# Mutating a nanobody against acyl carrier protein

The helical site on acyl carrier protein poses a mixed chemical problem: exposed leucine, valine and methionine side chains lie among acidic residues. A binder has to cover the nonpolar surface while accommodating carboxylates that are costly to remove from water.

Target sequence: MSTIEERVKKIIIEQLGVKEDEVKPEASFVEDLGADSLDTVELVMALEEEFDTEIPDEEAEKITTVQSAIDYIQNNQ

Starting nanobody: EVQLVESGGGLVQPGGSLRLSCAASGFLIEDYIMSWVRQAPGKGLEWIGRIFRRGRAAYNPSLKSLVTISRDNSKNTLYLQMNSLRAEDTATYYCAREGFTYGYGSYAMDIWGQGTTVTVSS

In silico complex, binder last:
């Protein structure tokens, strides 16, 4: 079984095309992982689909680091 | 100028497999999110799945085991592989280009193909 953390990290790896060892909790999608603005939108879409949820725009804007993505999903299941 | 053309539909027996193609012109498919959608006779549209710009695919959970979306960027062509087809998979299948994101969690298709019809019958 995969934890929420493991599932979120896998999506980040696949959506952004990064290596597992780059996906550290504090890593910023834009500044550390090379995401552009469209990459961040697509990442939010992928998270919504994986976890069958909707992420309001104002909450999506706060999802800027690996840990923030994990925290959001854990707190909004 | 901007166009999507599906092909590969036809009559197939239950349990069979079929690969649909969607040829794009006027834009590069790798620059957009691309989707497959189907419509069974007398029914509404059913989203099948999408492929993101970097190549990750996501699927409707109810169809996930039956379909695979892929693309060939050198041919500017999107594909839908369907397996273990049943009568309920009879539908017109469309490819679509998703426009710029219209709110997180929304699916906004700005360009549609004409559709290709798949009939699953013995």

All structures and binding effects here are computed, and none has been checked by experiment. Numbering is sequential along each chain, not by an antibody scheme. Mutations are always in the binder and are made on the incumbent, the best design so far.

Initially, CDR2 forms salt bridges from R50 to target E49, R53 to target D36, D39 and E42, R54 to target D39, and R56 to target E14. Binder I33, F52 and Y107 gather around target M45, while F100 meets target L38.

## R53H, R54Y and Y104L

Combining R53H, R54Y and Y104L is predicted to be very harmful. The design gives up two salt-bridging arginines and a CDR3 ring that rests on target V41, V44, D57 and A60. No reliable binding pose emerges, and either lost charge or lost packing could be responsible.

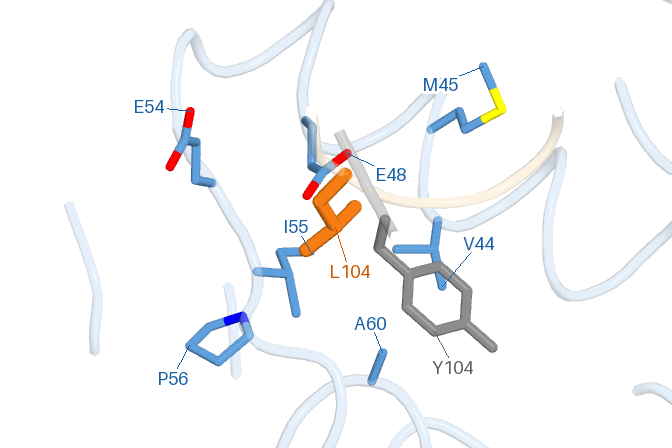
Y104L is overlaid on the earlier pose near target V44 and A60, with the old side chain gray, the new one orange and target residues blue. Throughout, dashed lines are the polar contacts of just the one model drawn; some don't hold up in repeat predictions, and the text doesn't count them.

## R50Y, R53H, R54Y and Y107H

The set R50Y, R53H, R54Y and Y107H is also predicted to be very harmful. Three arginines facing carboxylates become largely neutral rings, and the CDR3 tyrosine against target M45 is replaced. The binder cannot be placed with confidence, plausibly because charge complementarity suffers.

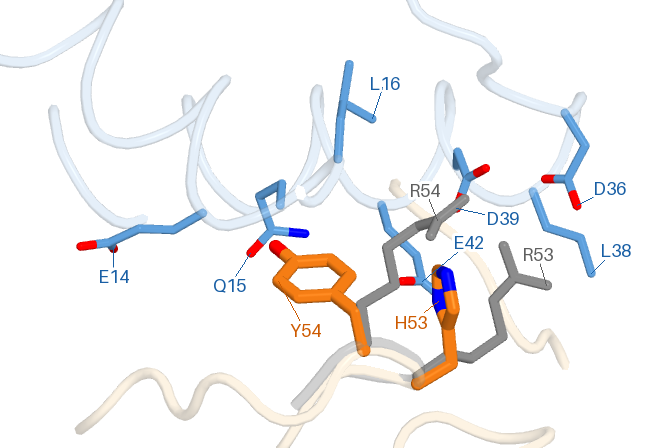
R53H and R54Y are overlaid on the earlier pose near target D36, D39 and E42.

## F52L, R54K, A58M and Y102Q

Together, F52L, R54K, A58M and Y102Q are predicted to be helpful, and this design becomes the incumbent. M58 reaches target M45 and E49, where alanine only grazes E49. L52 keeps the contacts with target E42 and M45, K54 leaves target L16 and D39 for Q15, and Q102 brushes target S37.

Binder R56 also leaves target Q15, gaining contact with A46 and salt bridges to E49 and E50, while binder R50 loses its bridge to E49. The added packing and rearranged charges may explain the gain, but no mutation is isolated.

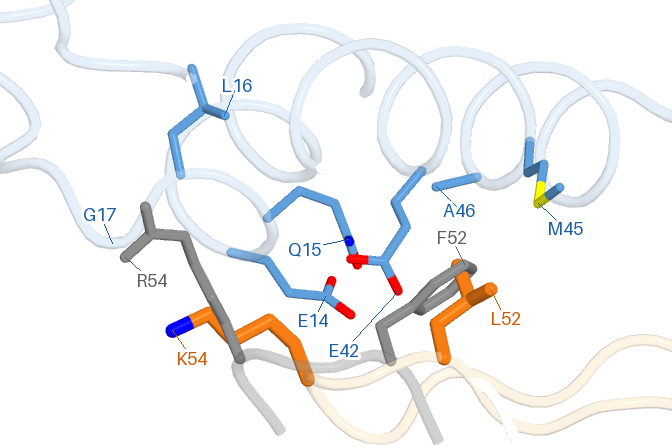
F52L and R54K appear beside target Q15, E42 and M45.

## R50S, L52F, R53K and A57V

A design with R50S, L52F, R53K and A57V is predicted to be strongly harmful to binding, and its placement is uncertain. Lysine keeps the charge of R53 but may not reproduce the guanidinium's pairing with both target D39 and E42. The other CDR2 changes, including shortening R50 beside target M45, could also contribute.

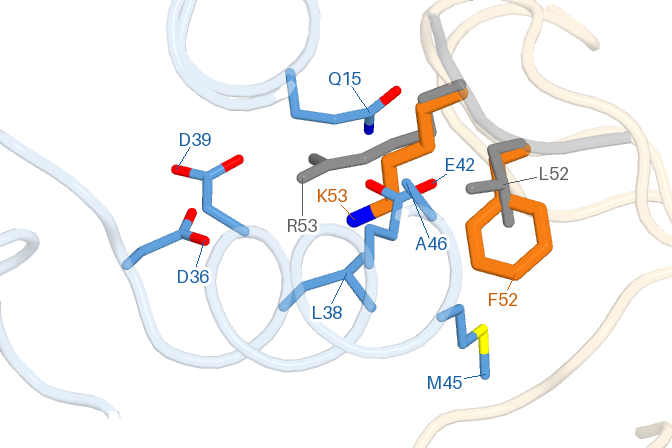
R53K and L52F are superimposed on the earlier pose near target D39, E42 and M45.

## L52Y and R56N

Pairing L52Y with R56N is predicted to be very harmful, leaving no dependable pose. Asparagine cannot replace the salt bridges from R56 to target E14, E49 and E50, and tyrosine may fit less well than leucine against target E42 and M45.

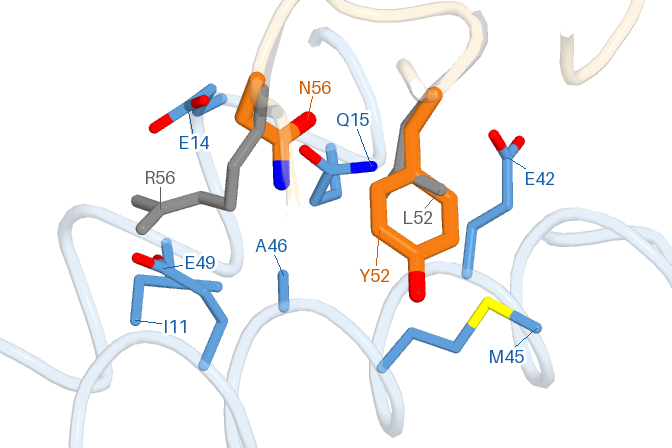
R56N and L52Y are overlaid on the earlier pose near target E14, M45 and E49.

## R53H and A57Y

R53H with A57Y is predicted to be severely harmful, and the binding geometry is unresolved. Short, mostly neutral histidine probably cannot sustain the bridges to target D39 and E42. Tyrosine also adds bulk where binder A57 only skims target E49.

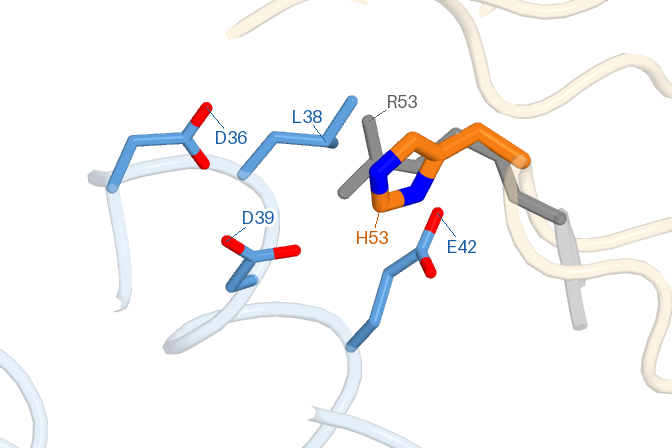
R53H is shown with target D36, L38, D39 and E42.

## G105Y and Y107F

The CDR3 mutations G105Y and Y107F are predicted to be helpful, and both are carried forward. Y105 lies against target V41, whereas glycine has no stable contact. F107 retains target V41 and M45 and adds L38. Fuller coverage of this nonpolar patch is a likely explanation, though the two contributions cannot be separated.

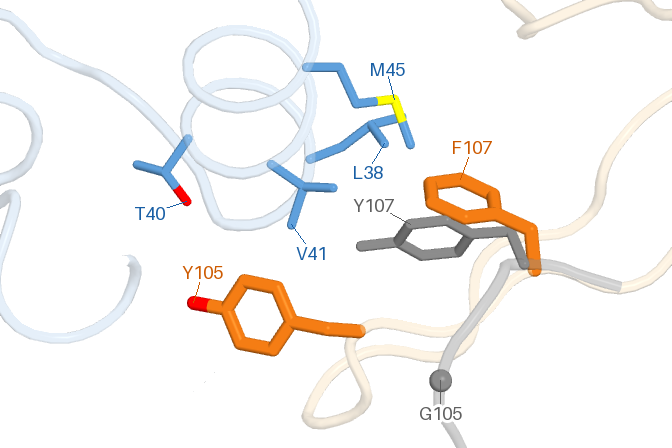
Y107F and G105Y appear beside target L38, V41 and M45.

## R50I, A57P, F100I and Y105H

Introducing R50I, A57P, F100I and Y105H is predicted to be harmful. I100 loses the phenylalanine's packing against target S37, L38 and V41, I50 only brushes target M45, and P57 remains marginal. H105 trades target V41 for hydrogen bonds to E48, D57 and the I55 backbone, and binder Y104 gains packing. These additions apparently do not offset the losses.

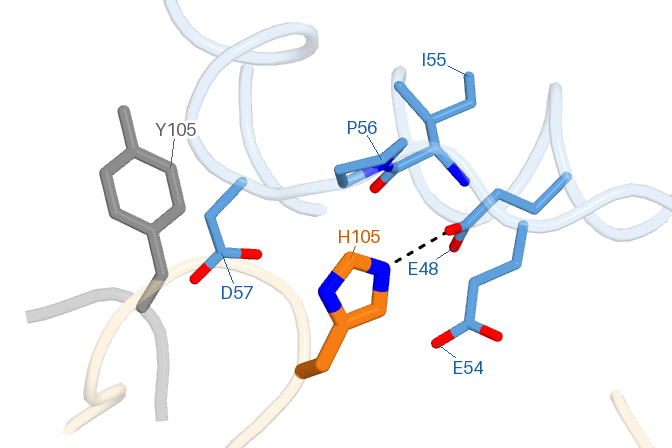
Y105H is shown near target E48, I55 and D57, with the old binder overlaid on the new pose.

## I33F, K54R and M58Y

I33F, K54R and M58Y are jointly predicted to be very harmful, with no credible pose. Rigid rings may crowd the places where I33 in CDR1 meets target E42 and M58 meets target M45 and E49. The effect of restoring R54 is unknown.

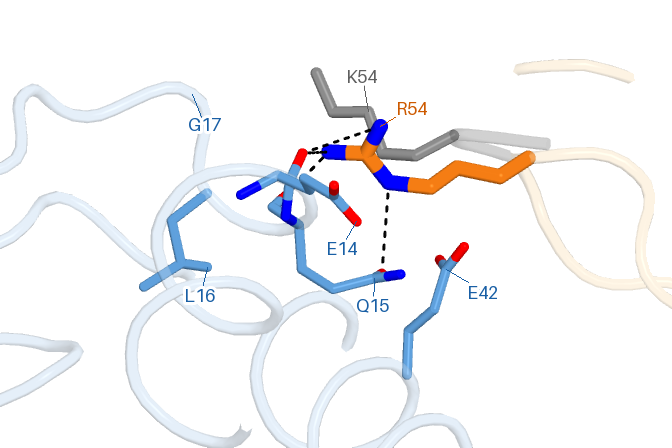
K54R appears near target E14, Q15 and L16.

## R50W and Y105D

The pair R50W and Y105D is predicted to be harmless but brings no clear gain, so the incumbent stays. Tryptophan preserves the contact with target M45, suggesting that binder position 50 need not be charged. D105 exchanges packing against target V41 for a hydrogen bond to target S37.

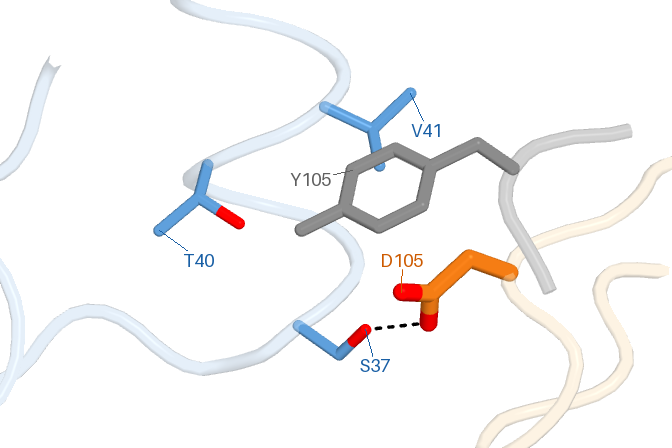
Y105D is shown with target S37, T40 and V41.

## K54R, R56Y, M58H and Y105R

Taken together, K54R, R56Y, M58H and Y105R are predicted to be very harmful. Y56 hydrogen-bonds to target E50 but forfeits the bridges to E14, E49 and E50. H58 loses target M45, while R54 stays against target Q15. New salt bridges from R105 to target E48 and D57, and from binder K64 to target E49, seem insufficient compensation.

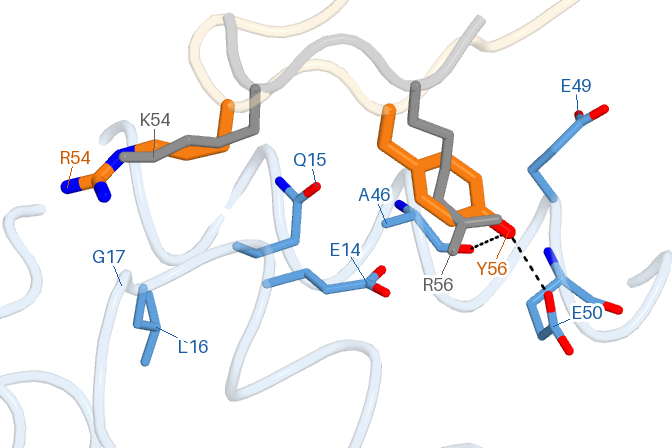
R56Y and K54R appear beside target Q15, E49 and E50.

## E30S, L52D, K54R and M58R

The combination E30S, L52D, K54R and M58R is predicted to be strongly harmful and yields no trustworthy pose. Binder E30 has no lasting contact to lose. Aspartate at 52 may be repelled by target E42, and both D52 and R58 put charge where nonpolar side chains cover target M45.

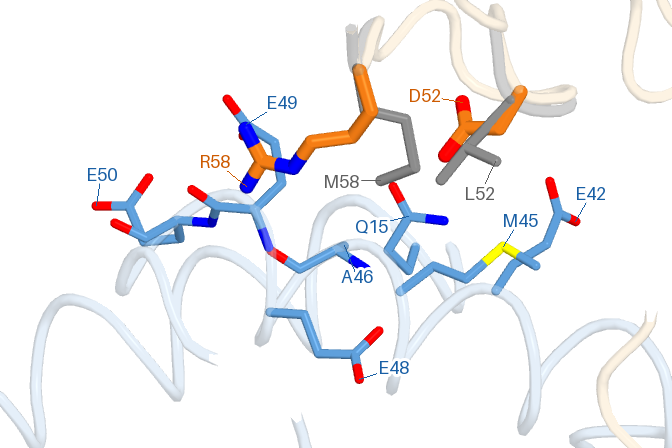
M58R and L52D are overlaid on the earlier pose near target E42, M45 and E49.

## K54R and R56Y

On their own, K54R and R56Y are predicted to be harmful. R54 adds a hydrogen bond to the target Q15 backbone, Y56 adds one to the target A46 backbone, and binder R53 gains a bridge to target D36. Y56 still lies against target A46 and E49, so the missing salt bridges are the likely cost. The larger penalty when M58H and Y105R are included suggests that one or both add damage.

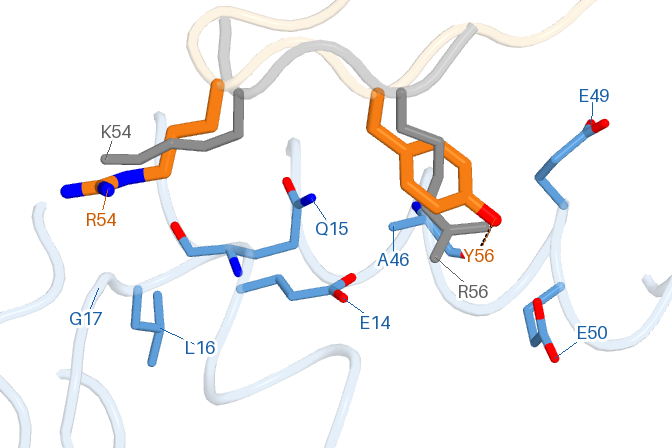
R56Y and K54R are shown with target Q15, A46 and E49.

## I29F, K54R, R56I and S106H

Making I29F, K54R, R56I and S106H is predicted to be very harmful. I56 contacts only target Q15, abandoning the acidic cluster, while positions 29 and 106 remain off the interface. R54 again hydrogen-bonds to the target Q15 backbone, and binder R53 and K64 gain bridges to target D36 and E49, respectively, apparently without making up for R56.

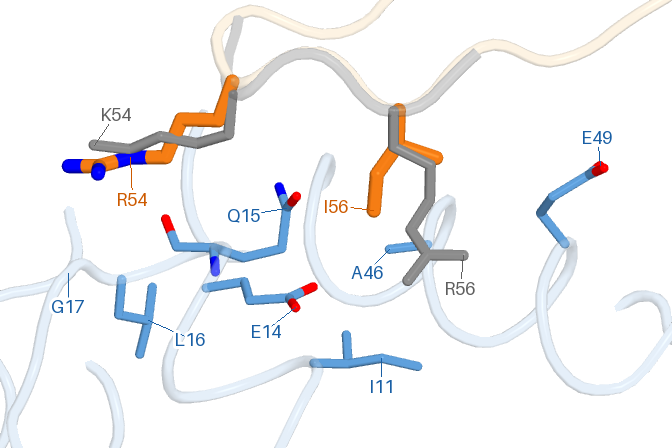
R56I and K54R appear near target E14, Q15 and E49.

## K54S and M58T

K54S plus M58T is predicted to be severely harmful, and no well-defined complex results. The shorter side chains probably fail to reach target Q15 from position 54 and target M45 and E49 from position 58. A positive charge is also lost.

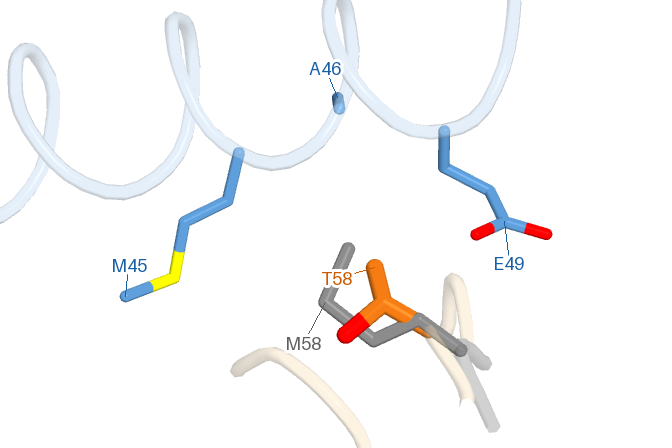
M58T is shown beside target M45, A46 and E49.

## L52R, R53S, K54R and R56Y

Changing CDR2 through L52R, R53S, K54R and R56Y is predicted to be very harmful. The salt-bridging arginines at 53 and 56 disappear, and those at 52 and 54 do not secure a reliable pose. The location of a charge appears to matter.

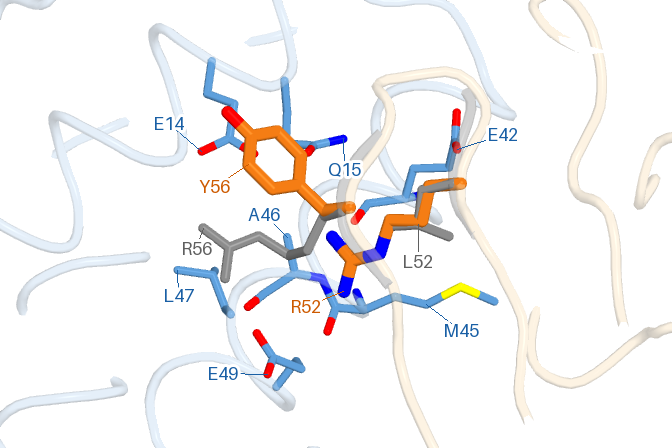
R56Y and L52R are superimposed on the earlier pose near target E42, M45 and E49.

## L52H, K54N, M58V and F100V

L52H, K54N, M58V and F100V are collectively predicted to be very harmful, leaving the binder's position in doubt. Polar or smaller replacements may weaken the packing of L52 and M58 around target M45, and of F100 against target L38 and V41.

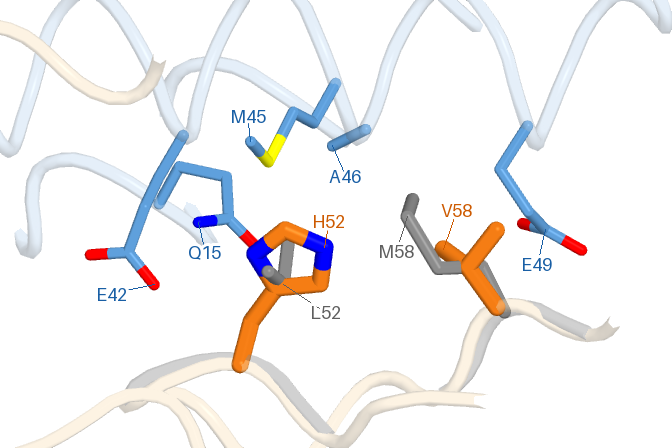
L52H and M58V are overlaid on the earlier pose near target E42, M45 and E49.

## R53N, K54Q and R56F

The set R53N, K54Q and R56F is predicted to be strongly harmful. No convincing pose remains, probably because neutral side chains cannot replace the bridges from R53 to target D39 and E42 or from R56 to target E14, E49 and E50.

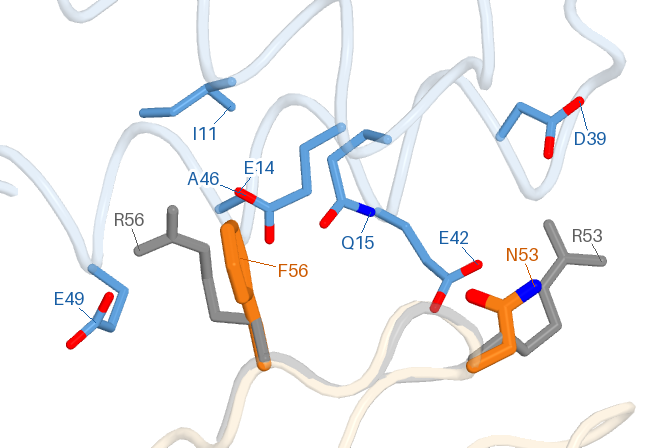
R56F and R53N are overlaid on the earlier pose near target E14, D39, E42 and E49.

## L28T, I29F and Y104S

L28T and I29F in CDR1, with Y104S in CDR3, are predicted to be helpful and are retained. None of these positions contacts the target steadily before or after. Elsewhere, binder R56 gains target I11, Y105 gains target S37, and K54 loses target Q15. These shifts do not clearly explain the improvement.

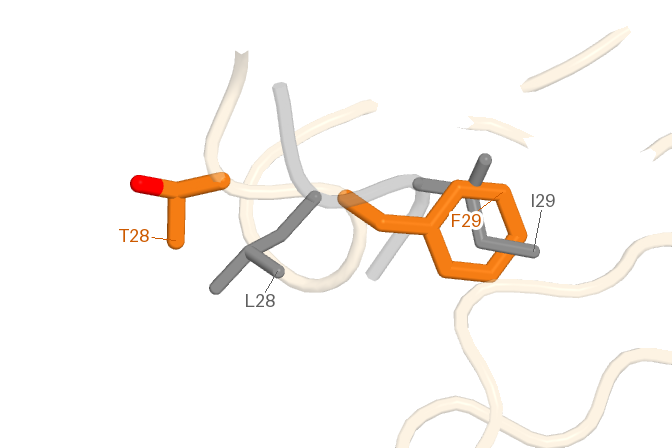
L28T and I29F are shown with no target residue close enough to draw.

## The resulting nanobody

The best design overall carries L28T, I29F, F52L, R54K, A58M, Y102Q, Y104S, G105Y and Y107F. It is predicted to be far better than the starting nanobody, and its interface is modeled with confidence.

Its sequence: EVQLVESGGGLVQPGGSLRLSCAASGFTFEDYIMSWVRQAPGKGLEWIGRILRKGRAMYNPSLKSLVTISRDNSKNTLYLQMNSLRAEDTATYYCAREGFTQGSYSFAMDIWGQGTTVTVSS

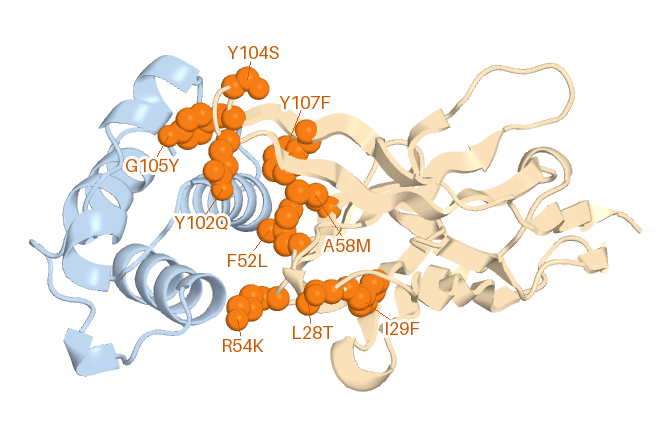
The whole complex shows the target in pale blue, the binder in pale orange and side chains that differ from the start as orange spheres.

## What this target wants from a binder

The predictions favor arginines at binder positions 53 and 56, the first paired with target D39 and E42 and the second with target E14, E49 and E50. They also favor nonpolar coverage of the helix between these acids: aliphatic L52 and flexible M58 around target M45, I33 against target E42, and aromatic F100 and F107 over target L38 and V41. Binder positions 50 and 105 appear more tolerant.

Because every design changes several residues, these preferences are inferences. The predictions argue against replacing either key arginine, placing polar or charged groups at 52, exchanging M58 for short, aromatic or charged residues, and shrinking F100, even when new polar contacts form elsewhere.